# Nanobody mutations against the protein-export chaperone SecB

The target is SecB from Eubacteriales: MESAFQYKKPYLQKVDYLINKEFDPKGKSSVEIQVNMSVELNKDSELSEATVALHVEIGEKDERSPYYIAVTEEARFKWDSGLTEEQIDRLLNQNAPTLLLSYIRPLVSQLTASSPYGAYDIPFMNFTERR

The starting nanobody, numbered sequentially along its chain: QVQLQESGGGLVQAGGSLRLSCAASGRTDSIAAVGWFRQAPGTEREFVAAILWVFGPTYYADSVKGRFTISIDKAKNTVYLQMNSLKPEDTAVYYCAALSYDESGNPSNYWGQGTQVTVSS

Backbone model:
């Protein structure tokens, strides 16, 4: 299975990082940071390859957020003829974005750690939920 | 749906080693990632390690890096956590968790029942 579906090392396609110097955390009991994600998939079934890009936006550009961060990671994926179309679609729509997020998470942690407001770690989705 | 069963917990002296197992069954072809979490009395559940099911990259909490190793045997649908150089602060109930997606792309979490690890001085 691993040898039948392969990826090239993801690369950083785009990064925007802006801090809101007017943000004041001291007057607030808590701050919720908006996180939005979207996926772009370009599949070439004749060549048995695809490009998947994950775009993640964190925060807002206004004073209610400590920062605005937009990051896009992209990778190429290839597969052998041994996989069914259902398996290929599952891998591209589910596993590929999960891989790309795993590359975005440390980048966001490093960028936010450099801010005056402290580090933010994108949680492993659903792994932080209580039983 | 996915079912997870942990095993391998127990009592060990500081400096010792244990290997935890997490056996997955059910719709295992829908699993995207598996992780280990732990919870000591009076604390919140914390992330320990994760592995991506298909691609294999691994991730570790800073407190366990260099001591713990997560791995997968896909033929057995089993994820392992090798815990070396154990410390009393590693004492906790360890939970296995799976991130799974349905055909509509909706994520779901599945948790095991937990296995106790106790590290004595």

All structures and binding outcomes here are computed, and none has been checked by experiment.

## Round 1: Pro107Ser

Pro107Ser: keep or toss, binding-wise? Toss; predicted binding worsens.

The binder's Pro107, in CDR3, has no consistent contact with the target, yet with serine the complex can no longer be modelled confidently. Contacts do not explain this, though serine may leave the loop too flexible. The starting design remains the current lead.

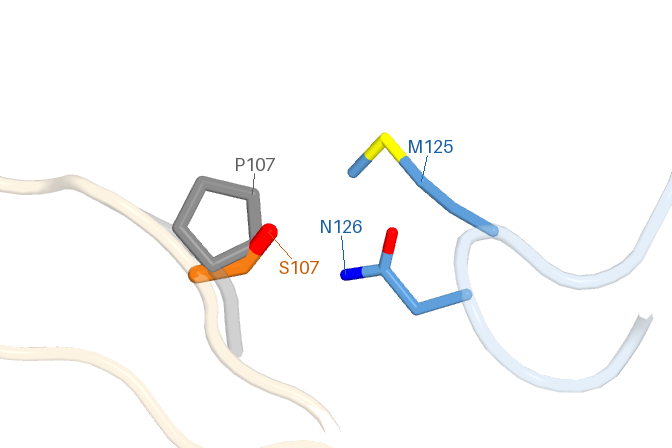
Pro107Ser is overlaid on the earlier pose near target Met125 and Asn126, with the old side chain gray, the new one orange and target residues blue. Here and below, any dashes link polar atoms that lie close in one sampled model; the text goes by what most predictions agree on, which may be fewer bonds.

## Round 2: Ala32Ser

Is Ala32Ser good or bad for binding? Bad, the prediction says, so the current lead stays.

The binder's Ala32, in CDR1, rests against Thr98 on a target helix. The serine variant has no reliable pose. A hydroxyl is costly to bury without a good partner, so this spot may prefer a nonpolar side chain.

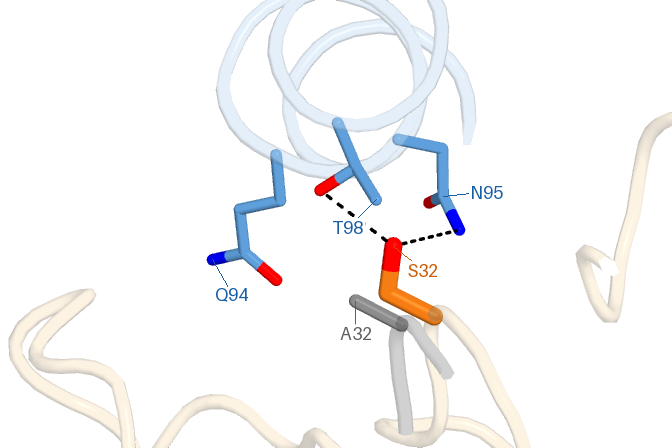
Ala32Ser is shown with target Gln94, Asn95 and Thr98.

## Round 3: Asp29Lys/Leu52Ser/Asp102Trp

Is Asp29Lys/Leu52Ser/Asp102Trp expected to increase affinity for the target? No; a decrease is expected, and the mutations are dropped.

In the current lead, Asp29 in CDR1 grazes target Arg90, Leu52 in CDR2 lies against target Leu99, and Asp102 in CDR3 brushes target Gln94. The variant cannot be placed with confidence. Lysine could repel the arginine, serine gives up hydrophobic surface, and tryptophan adds bulk, so any of them could be responsible.

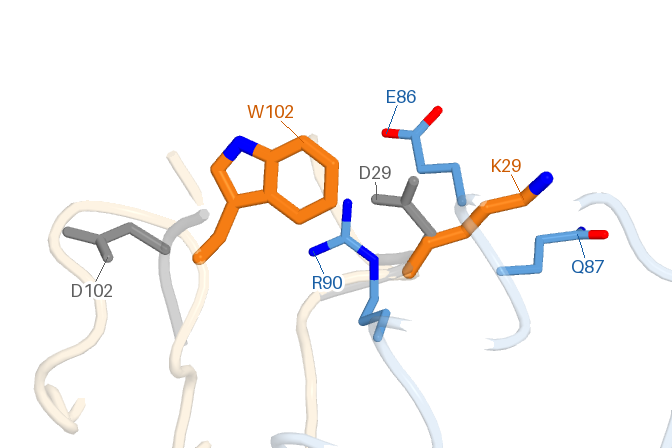
Asp102Trp and Asp29Lys are overlaid on the earlier pose with target Glu86, Gln87 and Arg90.

## Round 4: Tyr59Phe/Tyr101Phe/Asn109Asp

How does Tyr59Phe/Tyr101Phe/Asn109Asp rate as a change to binding? Harmful, most likely, so the current lead stands.

The binder's Tyr59, in CDR2, hydrogen-bonds to target Ser102 and touches Phe124. In CDR3, Tyr101 leans on target Gln94, and Asn109 hydrogen-bonds to the backbone of target Asn126. No dependable pose emerges for the variant. Both tyrosines lose their hydroxyls, and aspartate cannot donate a hydrogen bond as asparagine can, but these effects cannot be separated here.

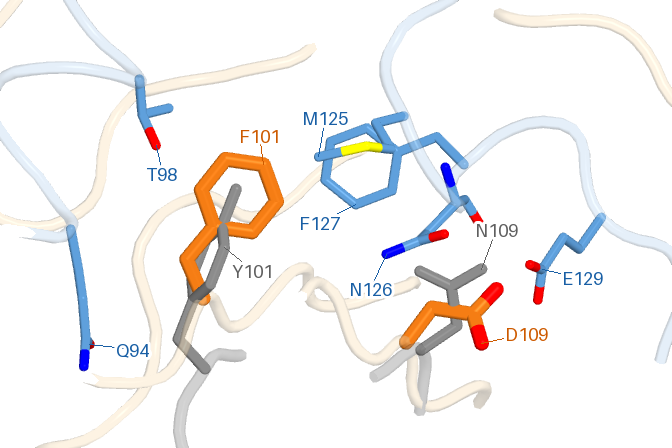
Asn109Asp and Tyr101Phe are overlaid on the earlier pose with target residues including Gln94, Asn126 and Phe127.

## Round 5: Asn109Gln

Should I prioritize Asn109Gln when choosing which binders to make? No, deprioritize it; predicted binding falls, and the current lead is unchanged.

Glutamine keeps the amide with which the binder's Asn109 meets the backbone of target Asn126, but extends it by a carbon. The pose becomes uncertain, perhaps because the longer polar side chain fits poorly against this target loop.

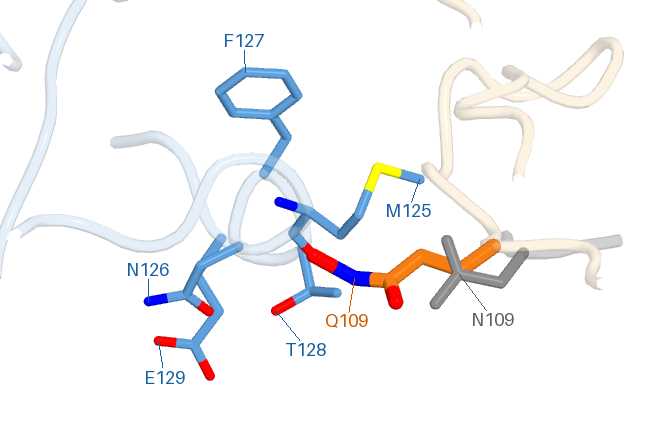
Asn109Gln is shown with the target stretch from Met125 to Glu129.

## Round 6: Ala32Val/Ala33Glu/Pro107Ala

Which direction does binding move with Ala32Val/Ala33Glu/Pro107Ala? Upward in the prediction, making this variant the current lead.

Where Ala32 touched only target Thr98, valine also reaches Gln94 and Asn95. The other two positions had no stable contacts. Now Glu33 in CDR1 lies against target Thr98 and Phe124, while Ala107 meets target Thr128 and forms a backbone hydrogen bond with Asn126. The pose shifts: the binder's framework Phe37 gains target Phe124, Tyr59 leaves it, and Phe55 in CDR2 loses target Ala96.

Fuller coverage of the helix and loop may explain the gain, though no single mutation can be credited. Proline is evidently not essential at 107, so flexibility alone is a weak explanation for round 1.

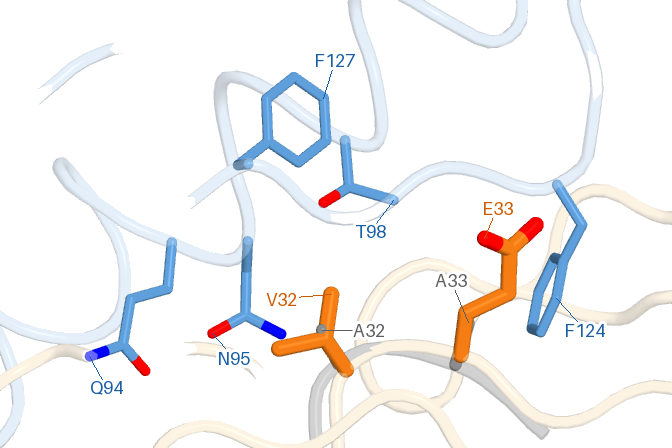
Ala32Val and Ala33Glu are shown with target Gln94, Asn95, Thr98, Phe124 and Phe127.

## Round 7: Gly35Arg

Keep or toss Gly35Arg? Toss; predicted binding worsens sharply.

The binder's Gly35, in CDR1, sits just within reach of target Phe124. With arginine there is no trustworthy pose. A long, charged side chain probably crowds the space that the target's ring occupies.

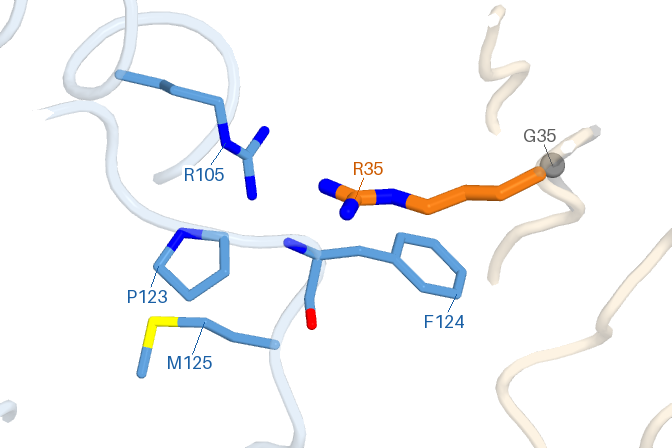
Gly35Arg is overlaid on the earlier pose with target Arg105, Pro123, Phe124 and Met125.

## Round 8: Pro57Ala

Good or bad for binding: Pro57Ala? Good, according to the prediction, and it joins the current lead.

The binder's Pro57, in CDR2, presses on target Leu99, whereas alanine only skims Leu99 and Ser102. Elsewhere, the binder's Glu33 gains a salt bridge with target Arg105, and Asn109 comes against target Met125. Since local contact shrinks, the benefit may come from releasing proline's backbone constraint and letting the binder settle differently.

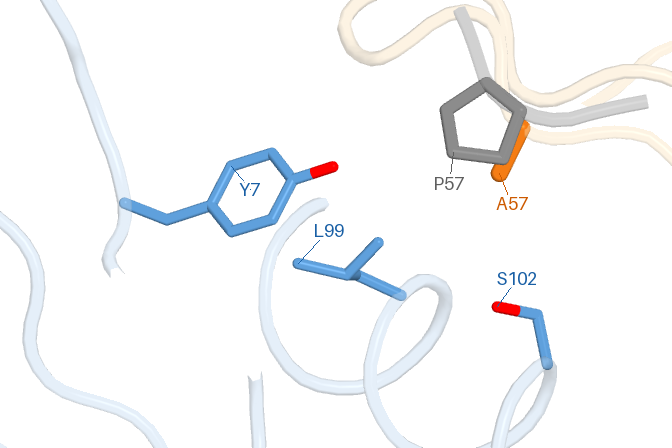
Pro57Ala is shown with target Tyr7, Leu99 and Ser102.

## Round 9: Tyr101Ala

Is Tyr101Ala expected to raise affinity? No; a large decrease is expected, so the current lead keeps its tyrosine.

The binder's Tyr101 rests on target Gln94. Cutting it back to a methyl group leaves no convincing pose, which suggests that the ring supplies important packing against the helix or supports the shape of CDR3.

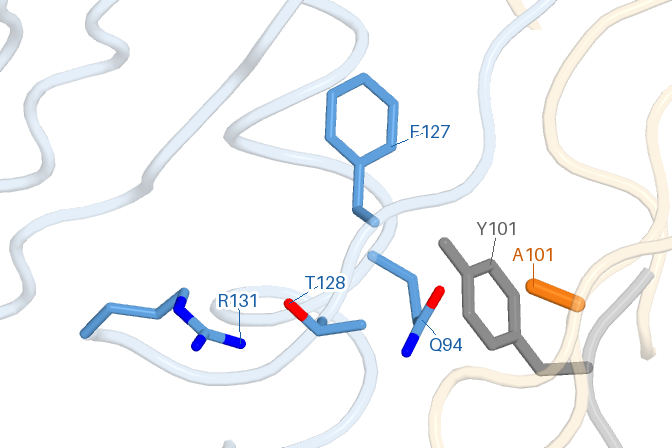
Tyr101Ala is shown with target Gln94, Phe127, Thr128 and Arg131.

## Round 10: Ala57Ile/Tyr101Phe/Asn109Val

How would you rate Ala57Ile/Tyr101Phe/Asn109Val for binding? Beneficial, most likely, and all three enter the current lead.

Isoleucine at 57 restores firm contact with target Leu99 without bringing back proline's constraint. Phe101 meets target Gln94 as tyrosine did, so the hydroxyl appears dispensable here, although the same mutation was in the unfavorable set of round 4. Val109 keeps asparagine's contact with target Met125 but gives up a hydrogen bond to Glu129. Nonpolar side chains plausibly suit the target's leucine and methionine, but each mutation's share is unknown.

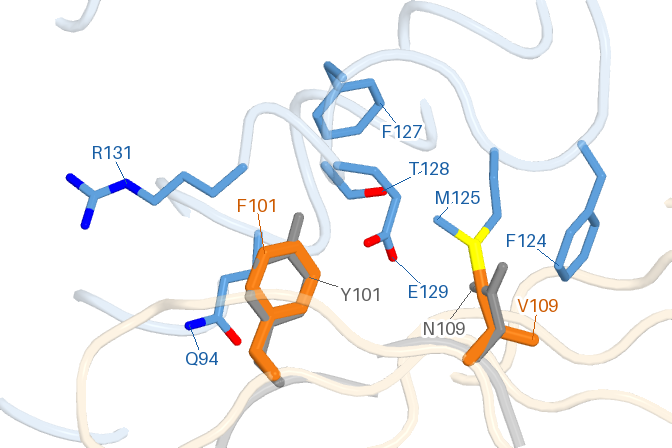
Asn109Val and Tyr101Phe are shown with target residues including Gln94, Met125, Phe127 and Glu129.

## Round 11: Thr58Pro

Should I put Thr58Pro high on the list of binders to make? Yes; predicted binding rises, and this becomes the current lead.

Neither threonine nor proline at this CDR2 position holds a contact with the target. The binder's nearby Phe55, however, regains target Ala96. The effect seems indirect: proline may steady CDR2 in a shape that seats Phe55 well.

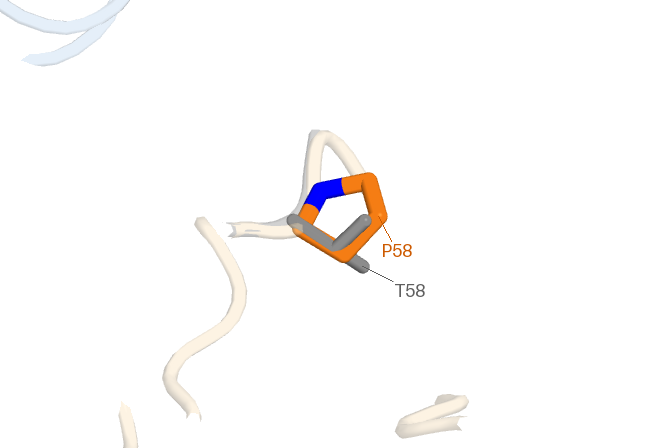
Thr58Pro is shown with no target residue close enough to be drawn.

## Round 12: Tyr59Leu/Gly105Leu/Val109Ile

Which way does binding move with Tyr59Leu/Gly105Leu/Val109Ile? Steeply downward in the prediction, so the current lead stays.

The binder's Tyr59 now lies along target Arg105 and hydrogen-bonds to it, while leucine hardly reaches it. In CDR3, Leu105 sits against target Gln94, which glycine only brushed, and Ile109 adds target Thr128 to the Met125 contact. Other packing appears too, although the binder's Phe55 loses target Ala96.

Extra contacts do not guarantee a better design. Losing the tyrosine's interaction or the glycine's backbone freedom could outweigh them.

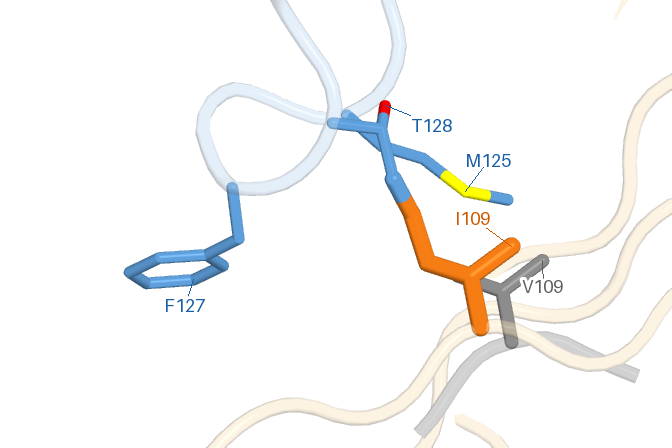
Val109Ile is shown with target Met125, Phe127 and Thr128.

## Round 13: Gly35Tyr/Val54Ile/Val109Ser

Gly35Tyr/Val54Ile/Val109Ser: keep or toss? Toss; predicted binding is much worse.

Unlike glycine, Tyr35 presses on target Phe124 and Met125, but the binder's Glu33 and Phe37 both lose Phe124, and Val32 loses target Thr98. In CDR2, Ile54 keeps valine's contacts with target Leu91 and Asn95. Ser109 only grazes the Met125 that valine covered. Gains elsewhere, including a hydrogen bond from Tyr59 to target Ser102, do not compensate.

Together with round 7, this suggests that bulk at 35 disrupts the fit around Phe124, though the other mutations may contribute.

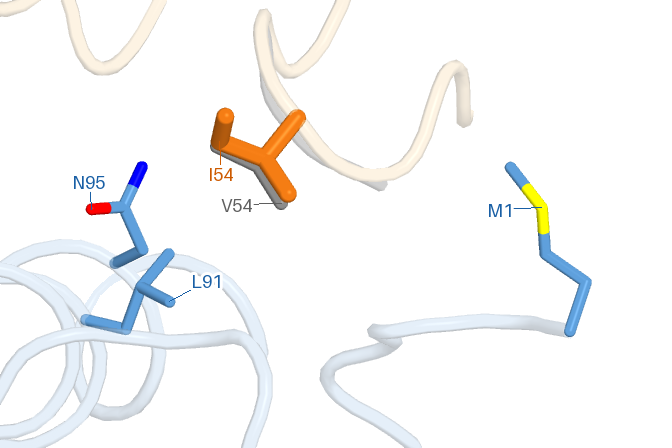
Val54Ile is shown with target Met1, Leu91 and Asn95.

## Round 14: Phe55Tyr/Leu99Tyr/Asp102Phe

Is Phe55Tyr/Leu99Tyr/Asp102Phe good or bad for binding? Very bad, by the prediction, and none of it is kept.

The binder's Phe55 nestles between the target's strand residues Phe5, Tyr7 and Phe77 and its helix residues Asn95, Ala96 and Leu99. The binder's own Leu99, in CDR3, contacts target Phe124, and its Asp102 skims target Gln94. The variant has no well-defined pose. A hydroxyl in the largely hydrophobic pocket around Phe55 is a plausible cause, as is crowding from the new CDR3 rings.

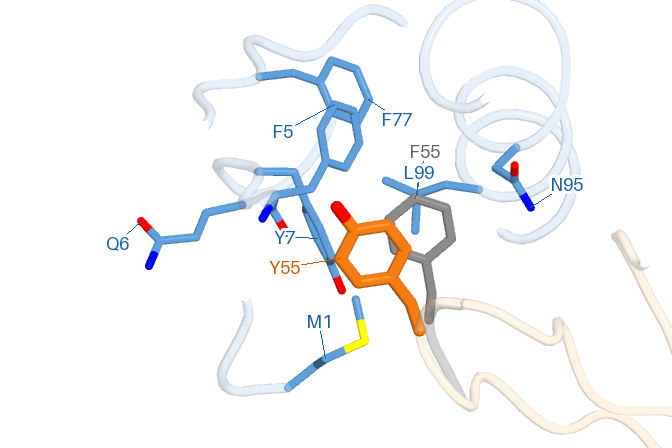
Phe55Tyr is overlaid on the earlier pose with target residues including Phe5, Tyr7, Phe77, Asn95 and Leu99.

## Round 15: Val32Ser/Val54Phe/Val109Asn

Is Val32Ser/Val54Phe/Val109Asn expected to increase affinity? No; a large drop is expected, and the current lead is retained.

Ser32 trades valine's packing against target Gln94 and Thr98 for a hydrogen bond to Thr98. Phe54 keeps target Leu91 and swaps Asn95 for Phe5, while the neighboring Phe55 loses target Phe77 and Ala96. Asn109 gives up target Met125 and only brushes Phe124.

The larger residue at 54 may pull Phe55 partly out of its pocket, and both polar replacements sacrifice packing. Their separate costs are unknown, but serine at 32 was also unfavorable alone.

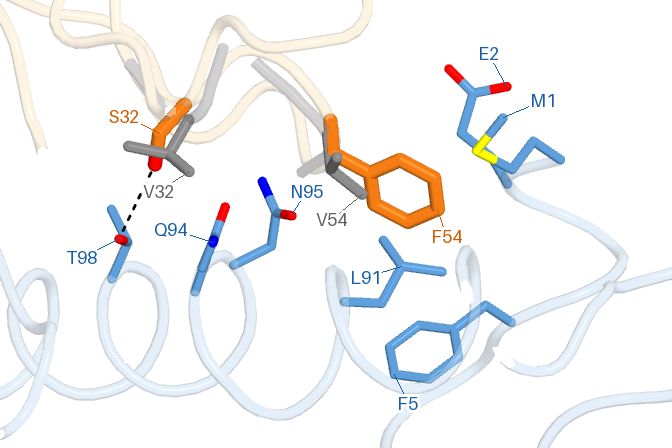
Val54Phe and Val32Ser are shown with target residues including Phe5, Leu91, Gln94, Asn95 and Thr98.

## What SecB wants from a binder

The best design comes from round 11 and carries Ala32Val/Ala33Glu/Pro57Ile/Thr58Pro/Tyr101Phe/Pro107Ala/Asn109Val. Its interface is modelled confidently, and its predicted binding is far better than that of the start.

Its sequence is: QVQLQESGGGLVQAGGSLRLSCAASGRTDSIVEVGWFRQAPGTEREFVAAILWVFGIPYYADSVKGRFTISIDKAKNTVYLQMNSLKPEDTAVYYCAALSFDESGNASVYWGQGTQVTVSS

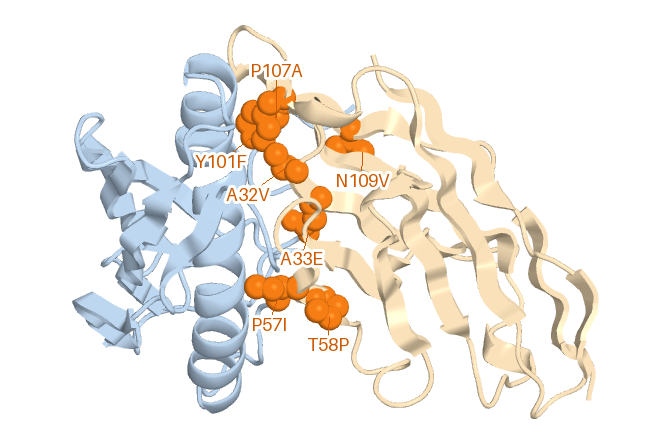
The whole final complex is shown with the target pale blue, the binder pale orange and side chains that differ from the start as orange spheres.

The predictions favor a mostly hydrophobic interface. Phenylalanine at binder position 55 fills the pocket between the target's strands and helix, though it was never mutated alone. Along the helix, they favor modest nonpolar side chains at binder positions 32, 52 and 54, and an aromatic ring at 101 against target Gln94 and the loop's Phe127. In CDR2, they prefer proline at 58 and its removal from 57.

On the target's loop, Phe124 is surrounded by the binder's Glu33, Phe37, Ala50 and Leu99, with glycine at 35 apparently leaving it room. The binder's Val109 covers target Met125, and Ala107 meets target Thr128. The favored design also pairs with the target's arginines: Asp29 forms a salt bridge with Arg90, and Tyr59 hydrogen-bonds to Arg105.

The predictions argue most directly against serine at binder positions 32 and 107, arginine at 35, alanine at 101 and glutamine at 109. More tentatively, because these changes came in groups, they discourage tyrosine at 35 or 55, extra bulk at 54, replacing Tyr59, and returning a polar side chain to 109.